Engineer: The target is an acyl-CoA thioester hydrolase, or possibly one domain of it, and the binder is an 80-residue minibinder.

Target: MTGSMTEEFGVQGEWTLAKRHTIRWAECDLYGHVNHAAYLIMFEDMRIEHWASLGQVLRADAPGPVVAKLEARYVRAIGFQEEVLLTLRCPSLRRTSYVHDYAVWKNGLVFECQALLVCVKDGVSTPIPDEARRLMVERDGARQA

Starting binder: DNRPITIEIVLEEDGEPARVVLVIDAFGNLRLESAGADVTVDGNTVSIRFGTRRVRVSWDAAARTVIIENLNYPDEDDDN

Predicted complex (target, then binder):
């Protein structure tokens, strides 16, 4: 993430992935504000991109993440046609689970969400694959819990 | 900011979706707006059931925080 993006959107902290996004009409509720489901959909592609960047695939016969818990804080409303920055980081992990922080930025923080992701294979929690774990720690700076 | 927040939960069982829409109103109350699933409301906590899927939604008005839990995959099995 560049220093001009940090200044333009008022980003605080350090992030692994960043993506510009313009708010679409379909992402807004009847009050003209982005609804909760739309925020989660905005981050779905970035969550998939992160998993792939850890050397992993999304296949039925491979471990993959399932969202087990979301904690979302709504700081400031944004609406149709506003351009925002989406950011993602992986601050921590355990044996079978890891955490994503998601944030939306426009002149500072608009929305933040912490997701607990459980690695699942065949419907059962499974250890994070070794290469993914290594990259989360070494590349993303994730703290091992 | 007291603007309403709309929360949509989509649950899926065997390729069949169910949609639950919740609204947090300007007074900080969590309300059920529509449901395609079994829903129990208790204050600012909503329990949603669809087939084997279990989701809990809660609202902390002071922190302006929505918590959504997929009860099928709880965290407590994370010991090393």
């Amino acid at each position: 993430m560049t220093g001009s993006m940090t200044e333009e959107f008022g980003v605080q902290g350090e992030w692994t992935l960043a993506k510009r996004h313009t708010i679409r009409w379909a992402e807004c509720d009847l009050y003209g504000h982005v609804n909760h489901a739309a925020y989660l959909i905005m981050f779905e592609d970035m969550r998939i991109e992160h998993w792939a960047s850890l050397g992993q695939v999304l296949r039925a016969d491979a471990p993959g993440p399932v969202v087990a818990k979301l904690e979302a804080r709504y700081v400031r409303a944004i609406g149709f046609q506003e351009e925002v920055l989406l950011t993602l980081r992986c601050p921590s992990l355990r044996r079978t689970s890891y955490v994503h922080d998601y944030a939306v930025w426009k002149n500072g923080l608009v929305f933040e969400c912490q997701a607990l992701l459980v690695c699942v294979k065949d419907g059962v929690s499974t250890p994070i694959p070794d290469e993914a774990r290594r990259l989360m720690v070494e590349r993303d700076g994730a703290r091992q819990a | 900011d007291n603007r309403p927040i709309t929360i949509e939960i989509v649950l899926e069982e065997d390729g069949e979706p169910a949609r639950v829409v919740l609204v947090i109103d300007a007074f900080g109350n969590l309300r059920l707006e529509s449901a395609g699933a079994d829903v129990t409301v208790d204050g600012n906590t909503v329990s949603i059931r669809f087939g084997t899927r279990r989701v809990r939604v809660s609202w902390d008005a002071a922190a302006r925080t929505v918590i959504i839990e997929n009860l099928n995959y709880p965290d407590e099995d994370d010991d090393n």

Where do they meet?

Analyst: The binder's seventh strand pairs with the target strand running through Ala68, Leu70 and Ala72. Its N-terminal stretch lies near the target's His33 and His36, and its acidic tail reaches the target's Arg94. Every structure and outcome here is a computed prediction, not a measurement.

Engineer: Does changing the binder's asparagine 70 to threonine and aspartate 77 to histidine make it stick better?

Analyst: No, predicted binding is worse, so the starting design remains the baseline. On the pairing strand, Thr70 keeps the backbone hydrogen bond with the target's Ala68 and adds a bond to the backbone of neighbouring Val67, but stops packing against Ala68. That lost fit may matter. Tail position 77 makes little contact either way.

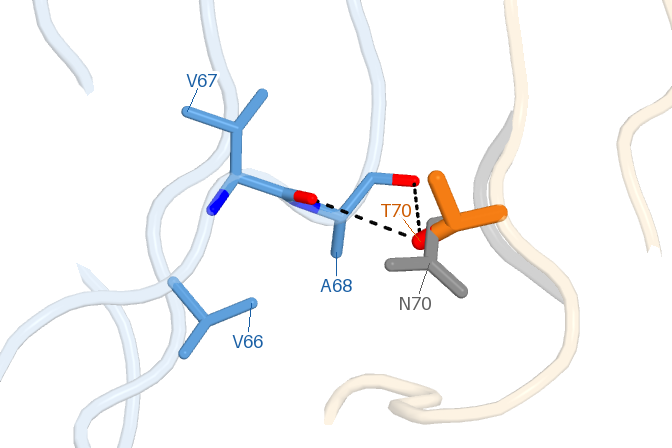
Asparagine 70 to threonine near the target's Val66, Val67 and Ala68, with the old side chain gray, the new one orange and target residues blue. Only one of the repeated predictions is pictured each time, with dashes for its possible hydrogen bonds; some don't hold up in repeat predictions, and the text doesn't count them.

Engineer: Would arginine 64 to isoleucine with isoleucine 68 to valine make the binder better?

Analyst: Probably not; it looks unchanged, and the baseline stands. Ile64 replaces arginine's hydrogen bond to the backbone of the target's Tyr74 with backbone pairing and packing there. The shorter Val68 stops packing against the target's His36 and Leu70 but keeps its backbone bond. Gains and losses may cancel.

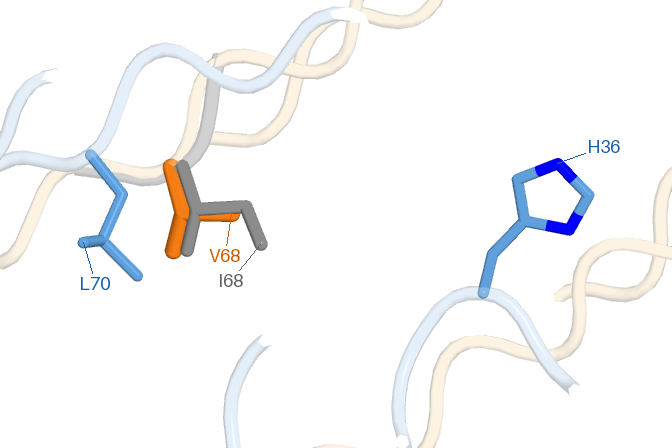
Isoleucine 68 to valine beside the target's His36 and Leu70.

Engineer: Do aspartate 1 to glutamate and aspartate 78 to glutamate make it a weaker binder?

Analyst: Not weaker, just equivalent in the prediction, so neither is kept. The N-terminal residue has little contact to lose. Glu78 still rests against the target's Arg94 but gives up the salt bridge and the hydrogen bonds to target Thr96 and Ser97. New bonds from the binder's Glu76 and Asp77 may compensate.

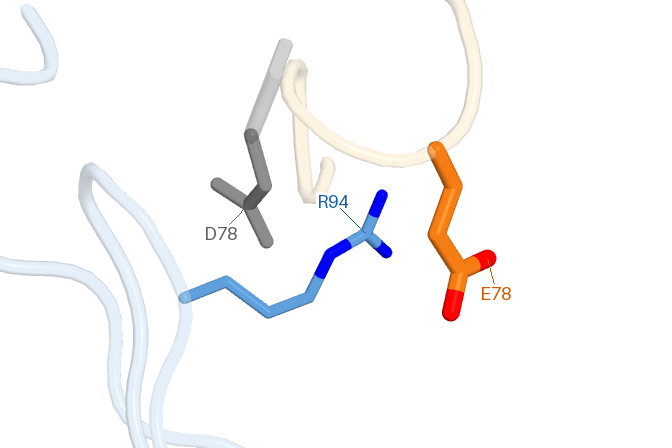
Aspartate 78 to glutamate near the target's Arg94, with the old binder laid onto the new pose.

Engineer: Does threonine 6 to arginine with isoleucine 67 to valine raise, lower or preserve binding?

Analyst: It raises predicted binding, and this becomes the baseline. On the first strand, Arg6 loses threonine's hydrogen bonds with the target's Asp29 and His36, while Val67 packs against target Lys69 and Glu71 as isoleucine does. Neither explains the gain directly. Elsewhere, the binder's Thr65 now meets target Arg73, and its Glu76 forms a salt bridge with target Arg95.

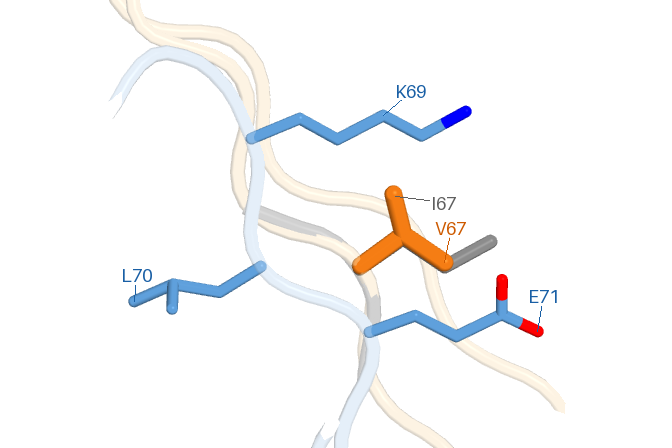
Isoleucine 67 to valine beside the target's Lys69, Leu70 and Glu71.

Engineer: Will arginine 31 to glutamine and asparagine 70 to glycine let the binder engage more strongly?

Analyst: No, far less strongly in the model, so both are dropped. Position 31, on the third strand, is peripheral. Gly70 keeps the backbone bond with the target's Ala68 but has no side chain to pack there, and glycine tends to loosen strands, making it the likelier cause. The binder's Glu76 also loses its salt bridge.

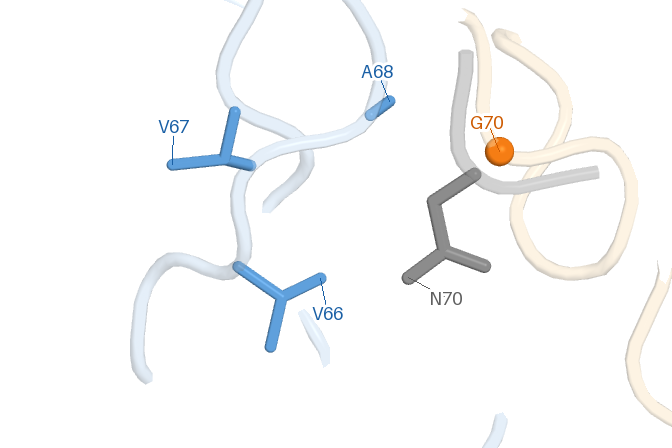
Asparagine 70 to glycine near the target's Val66, Val67 and Ala68.

Engineer: Do glutamate 8 to proline and asparagine 70 to tyrosine make the association less stable?

Analyst: No, it is predicted to become more stable, and both join the baseline. Pro8, on the first strand, settles against the target's Ala37, which glutamate only grazes. Tyr70 keeps the backbone bond and packs against both Val67 and Ala68 of the target. Covering these small nonpolar residues plausibly helps, and fits the threonine and glycine results, though proline may share the credit.

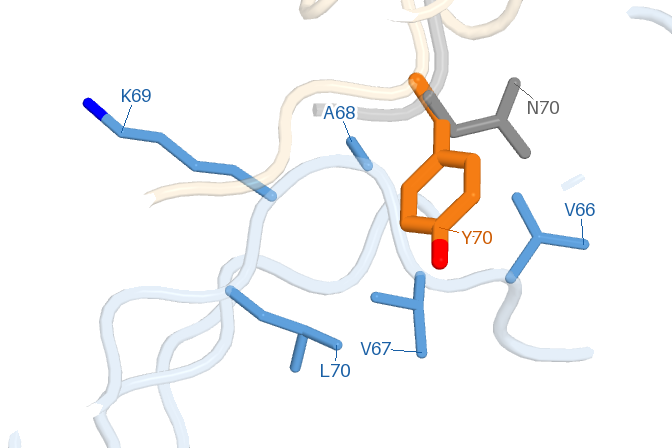
Asparagine 70 to tyrosine along the target stretch from Val66 to Leu70.

Engineer: Does arginine 3 to alanine with aspartate 77 to glutamate make the binder stick better?

Analyst: No, modelled binding worsens, and the baseline holds. Arg3, in the N-terminal loop, now forms a salt bridge with the target's Asp29, bonds to its Val34 backbone and packs against its His33 and His36. Alanine keeps only the His33 contact. Glu77 also loses aspartate's salt bridge with target Arg94, so either change could be responsible.

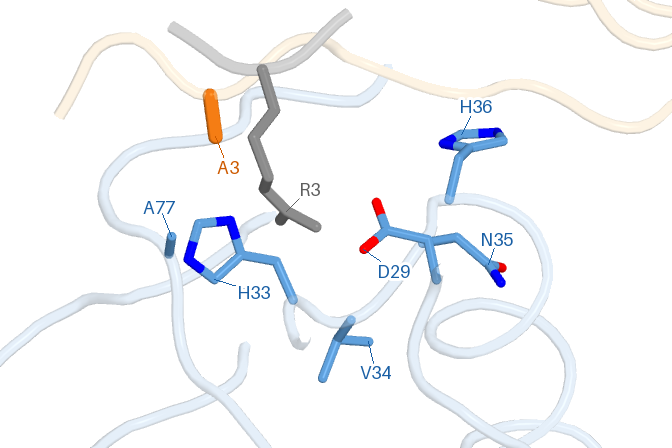
Arginine 3 to alanine near the target's Asp29, His33, Val34 and His36.

Engineer: Would arginine 3 to valine with isoleucine 68 to arginine be an improvement?

Analyst: Probably not; it looks worse, so neither carries forward. Short, uncharged Val3 loses arginine's network and merely brushes the target's His33 and Ala77. As in the alanine step, the binder's Arg64 loses a hydrogen bond to target His36. Arg68 keeps its backbone bond and adds packing against target Leu70, which points suspicion toward position 3.

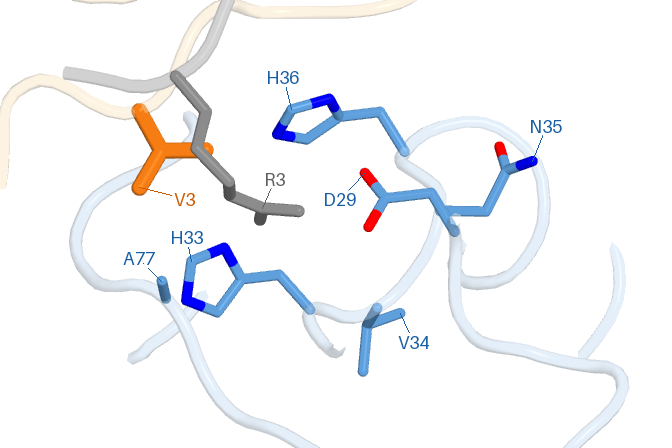
Arginine 3 to valine near the target's Asp29, His33, His36 and Ala77.

Engineer: Do tyrosine 73 to phenylalanine and glutamate 76 to glutamine weaken binding?

Analyst: No, the two designs are predicted to be equivalent, and the baseline stays. In the loop after the pairing strand, Phe73 keeps the contact with the target's Val66 and adds its Val120 and Gly123, suggesting the hydroxyl is dispensable. Position 76 sits at the interface's fringe with or without its charge.

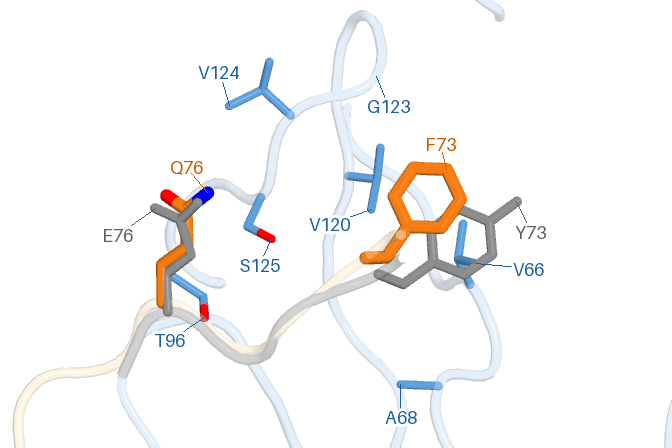
Tyrosine 73 to phenylalanine and glutamate 76 to glutamine near the target's Val66, Thr96, Val120 and Ser125.

Engineer: What do alanine 63 to glycine and aspartate 75 to histidine do to binding?

Analyst: They are expected to preserve it, and are not adopted. Loop position 63 only skims the target's Arg73 in both designs. His75 gives up a salt bridge with target Arg94 and a hydrogen bond to target Ser97, but packs against the target's Leu116 and Val118. Nonpolar contact seems to substitute for polar contact.

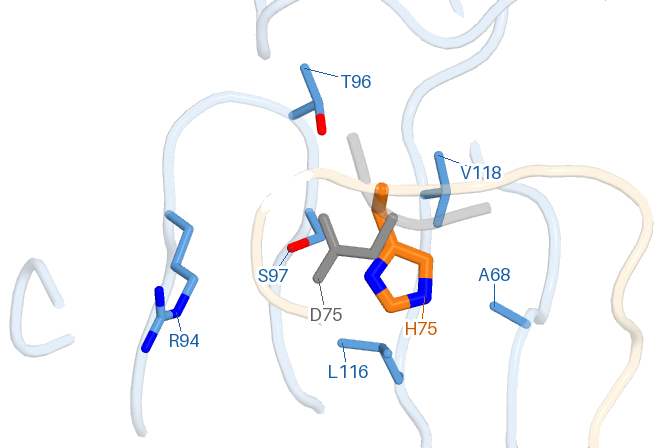
Aspartate 75 to histidine among the target's Arg94, Ser97, Leu116 and Val118.

Engineer: Will isoleucine 5 to threonine and aspartate 75 to glycine give stronger engagement?

Analyst: No, the prediction is weaker, leaving the baseline in place. On the first strand, Thr5 gains a hydrogen bond to the target's His36 but loses isoleucine's packing against target Tyr74. Gly75 loses aspartate's contacts and, unlike histidine, offers nothing in exchange. The binder's Asp78 also loses its bridge to target Arg94. Both changes could contribute.

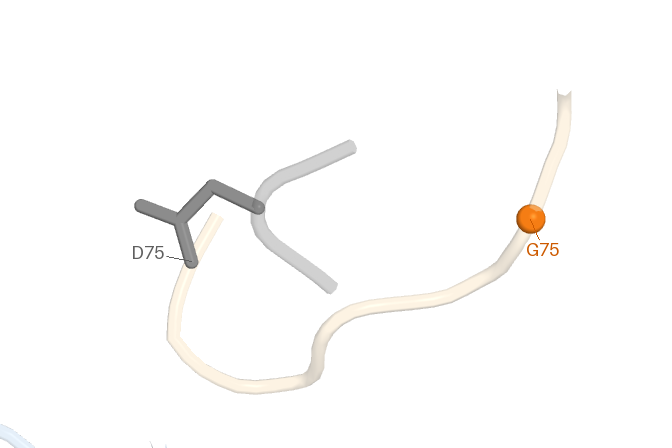
Aspartate 75 to glycine, with the old binder laid onto the new pose and no target residue close enough to draw.

Engineer: Do arginine 3 to lysine and tyrosine 73 to arginine destabilize the association?

Analyst: Yes, the modelled association is far less stable, and both are discarded. Lys3 keeps the salt bridge with the target's Asp29 but loses its Val34 and His36 contacts, so charge alone may not suffice. Arg73 still touches target Val66, but brings a charge to a nonpolar patch. The binder's Arg64 again loses target His36, and its Asp75 loses its polar bonds.

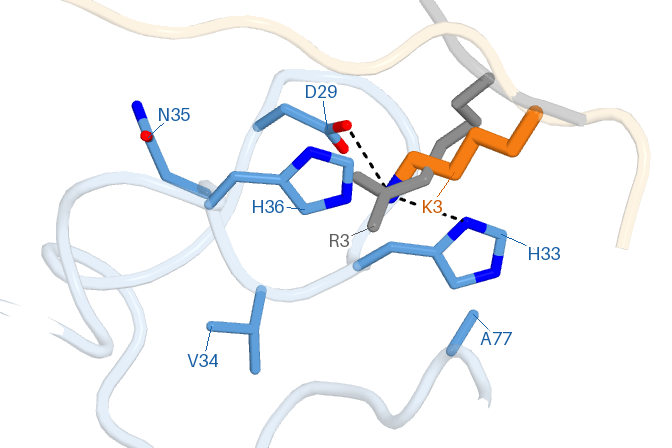
Arginine 3 to lysine near the target's Asp29, His33, Val34 and His36.

Engineer: Does arginine 6 to glutamine with proline 74 to serine make the binder stick better?

Analyst: Yes, predicted binding improves, giving a new baseline. Gln6, like arginine, only grazes the target's His36 and Ala37, and Ser74 loses a backbone bond to target Ser125. The tail rearranges, with the binder's Asp75 and Asp78 now packing against target Arg94 in place of its Asp77. Removing proline may free the loop, but the contacts give no clear explanation.

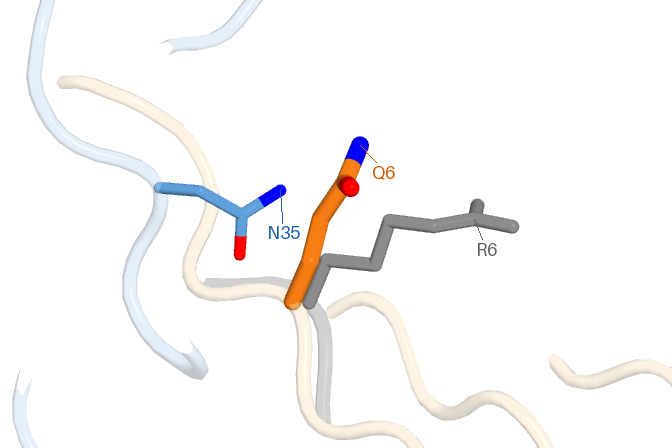
Arginine 6 to glutamine near the target's Asn35.

Engineer: Would isoleucine 5 to methionine with proline 8 to histidine make the binder better?

Analyst: Probably not; it looks about the same, so the baseline is retained. Met5 loses the target's His36 but, unlike threonine, still packs against its Tyr74, which may be the more useful contact. His8 rests on target Ala37 as proline does, and the binder's Gln6 gains a backbone bond there.

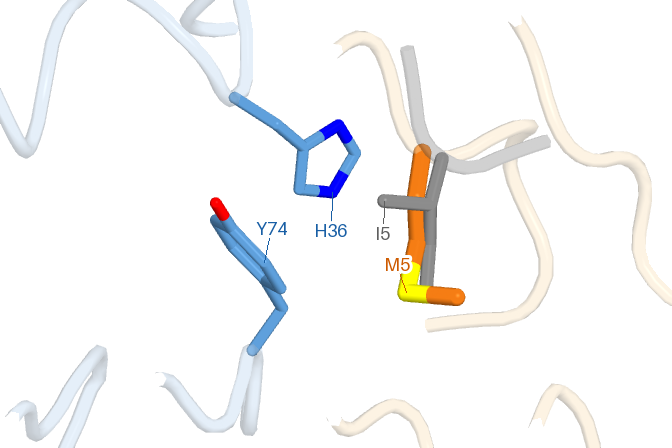
Isoleucine 5 to methionine beside the target's His36 and Tyr74.

Engineer: Do aspartate 1 to histidine and aspartate 77 to asparagine make it a weaker binder?

Analyst: Yes, weaker by prediction, and neither is kept. His1 loses aspartate's packing against the target's Arg76 and Ala77. Position 77 makes little contact before or after, but the binder's Asp75 stops packing against target Arg94 and its Asp79 loses a salt bridge there. Removing negative charge near target arginines may be the cost.

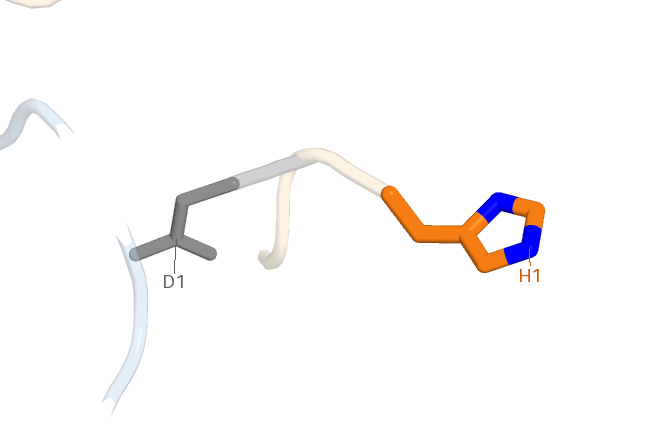
Aspartate 1 to histidine, with the old binder laid onto the new pose and no target residue close enough to draw.

Engineer: Does arginine 64 to lysine with valine 66 to leucine raise, lower or preserve binding?

Analyst: It lowers computed binding, so the baseline stands. Lys64 keeps backbone pairing with the target's Tyr74 but loses arginine's additional hydrogen bonds to that residue and to target His36. Leu66 stays paired with target Ala72, but its packing shifts from Tyr74 to His36. Either may hurt, though the earlier isoleucine step, on a baseline without that His36 bond, suggests Arg64 is not always needed.

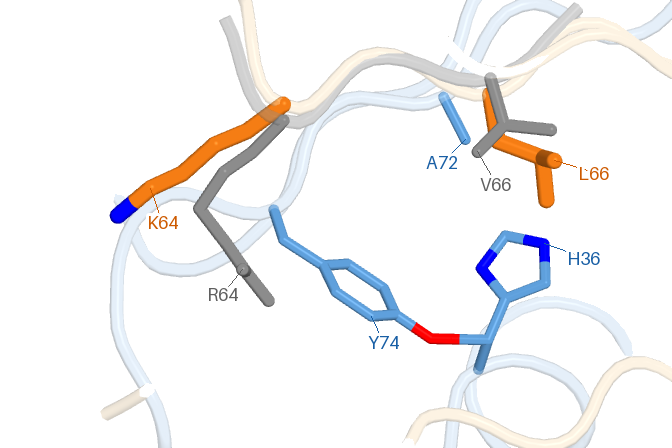
Valine 66 to leucine and arginine 64 to lysine beside the target's His36, Ala72 and Tyr74.

Engineer: Which design comes out best overall?

Analyst: The one carrying Gln6, Pro8, Val67, Tyr70 and Ser74. It is predicted to bind far better than the start, with a confidently modelled interface.

Final binder: DNRPIQIPIVLEEDGEPARVVLVIDAFGNLRLESAGADVTVDGNTVSIRFGTRRVRVSWDAAARTVVIEYLNYSDEDDDN

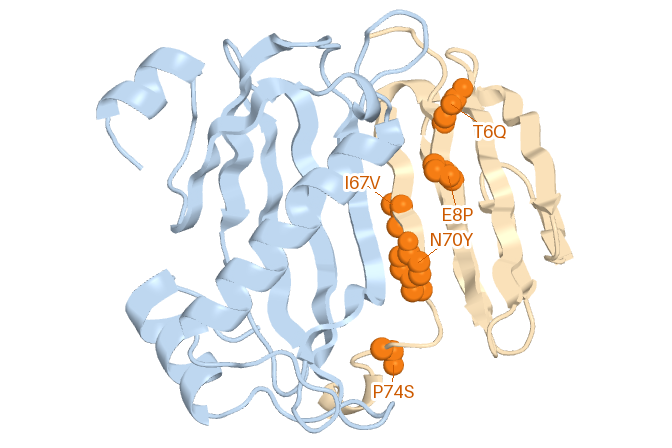
The final complex, with the target pale blue, the binder pale orange and side chains that differ from the start as orange spheres.

Engineer: So what does this target want from a binder?

Analyst: The predictions favor a strand whose positions 64, 66, 68 and 70 pair with the target's Tyr74, Ala72, Leu70 and Ala68. Along it, they favor valine at 66, arginine at 64 reaching target His36, and tyrosine at 70 covering target Val67 and Ala68.

At one end, they favor arginine at binder position 3 for the target's Asp29 to His36 region, and a nonpolar side chain at 5 against target Tyr74. At the other, they favor an aromatic ring at 73 on target Val66, aspartate or histidine at 75, and an acidic tail beside target Arg94 and Arg95.

Since the changes come in pairs, individual blame is inferred, but the predictions argue against glycine at 70 or 75, threonine at 5 or 70, arginine at 73, and replacing Arg3 or Asp77, even with a residue of the same charge.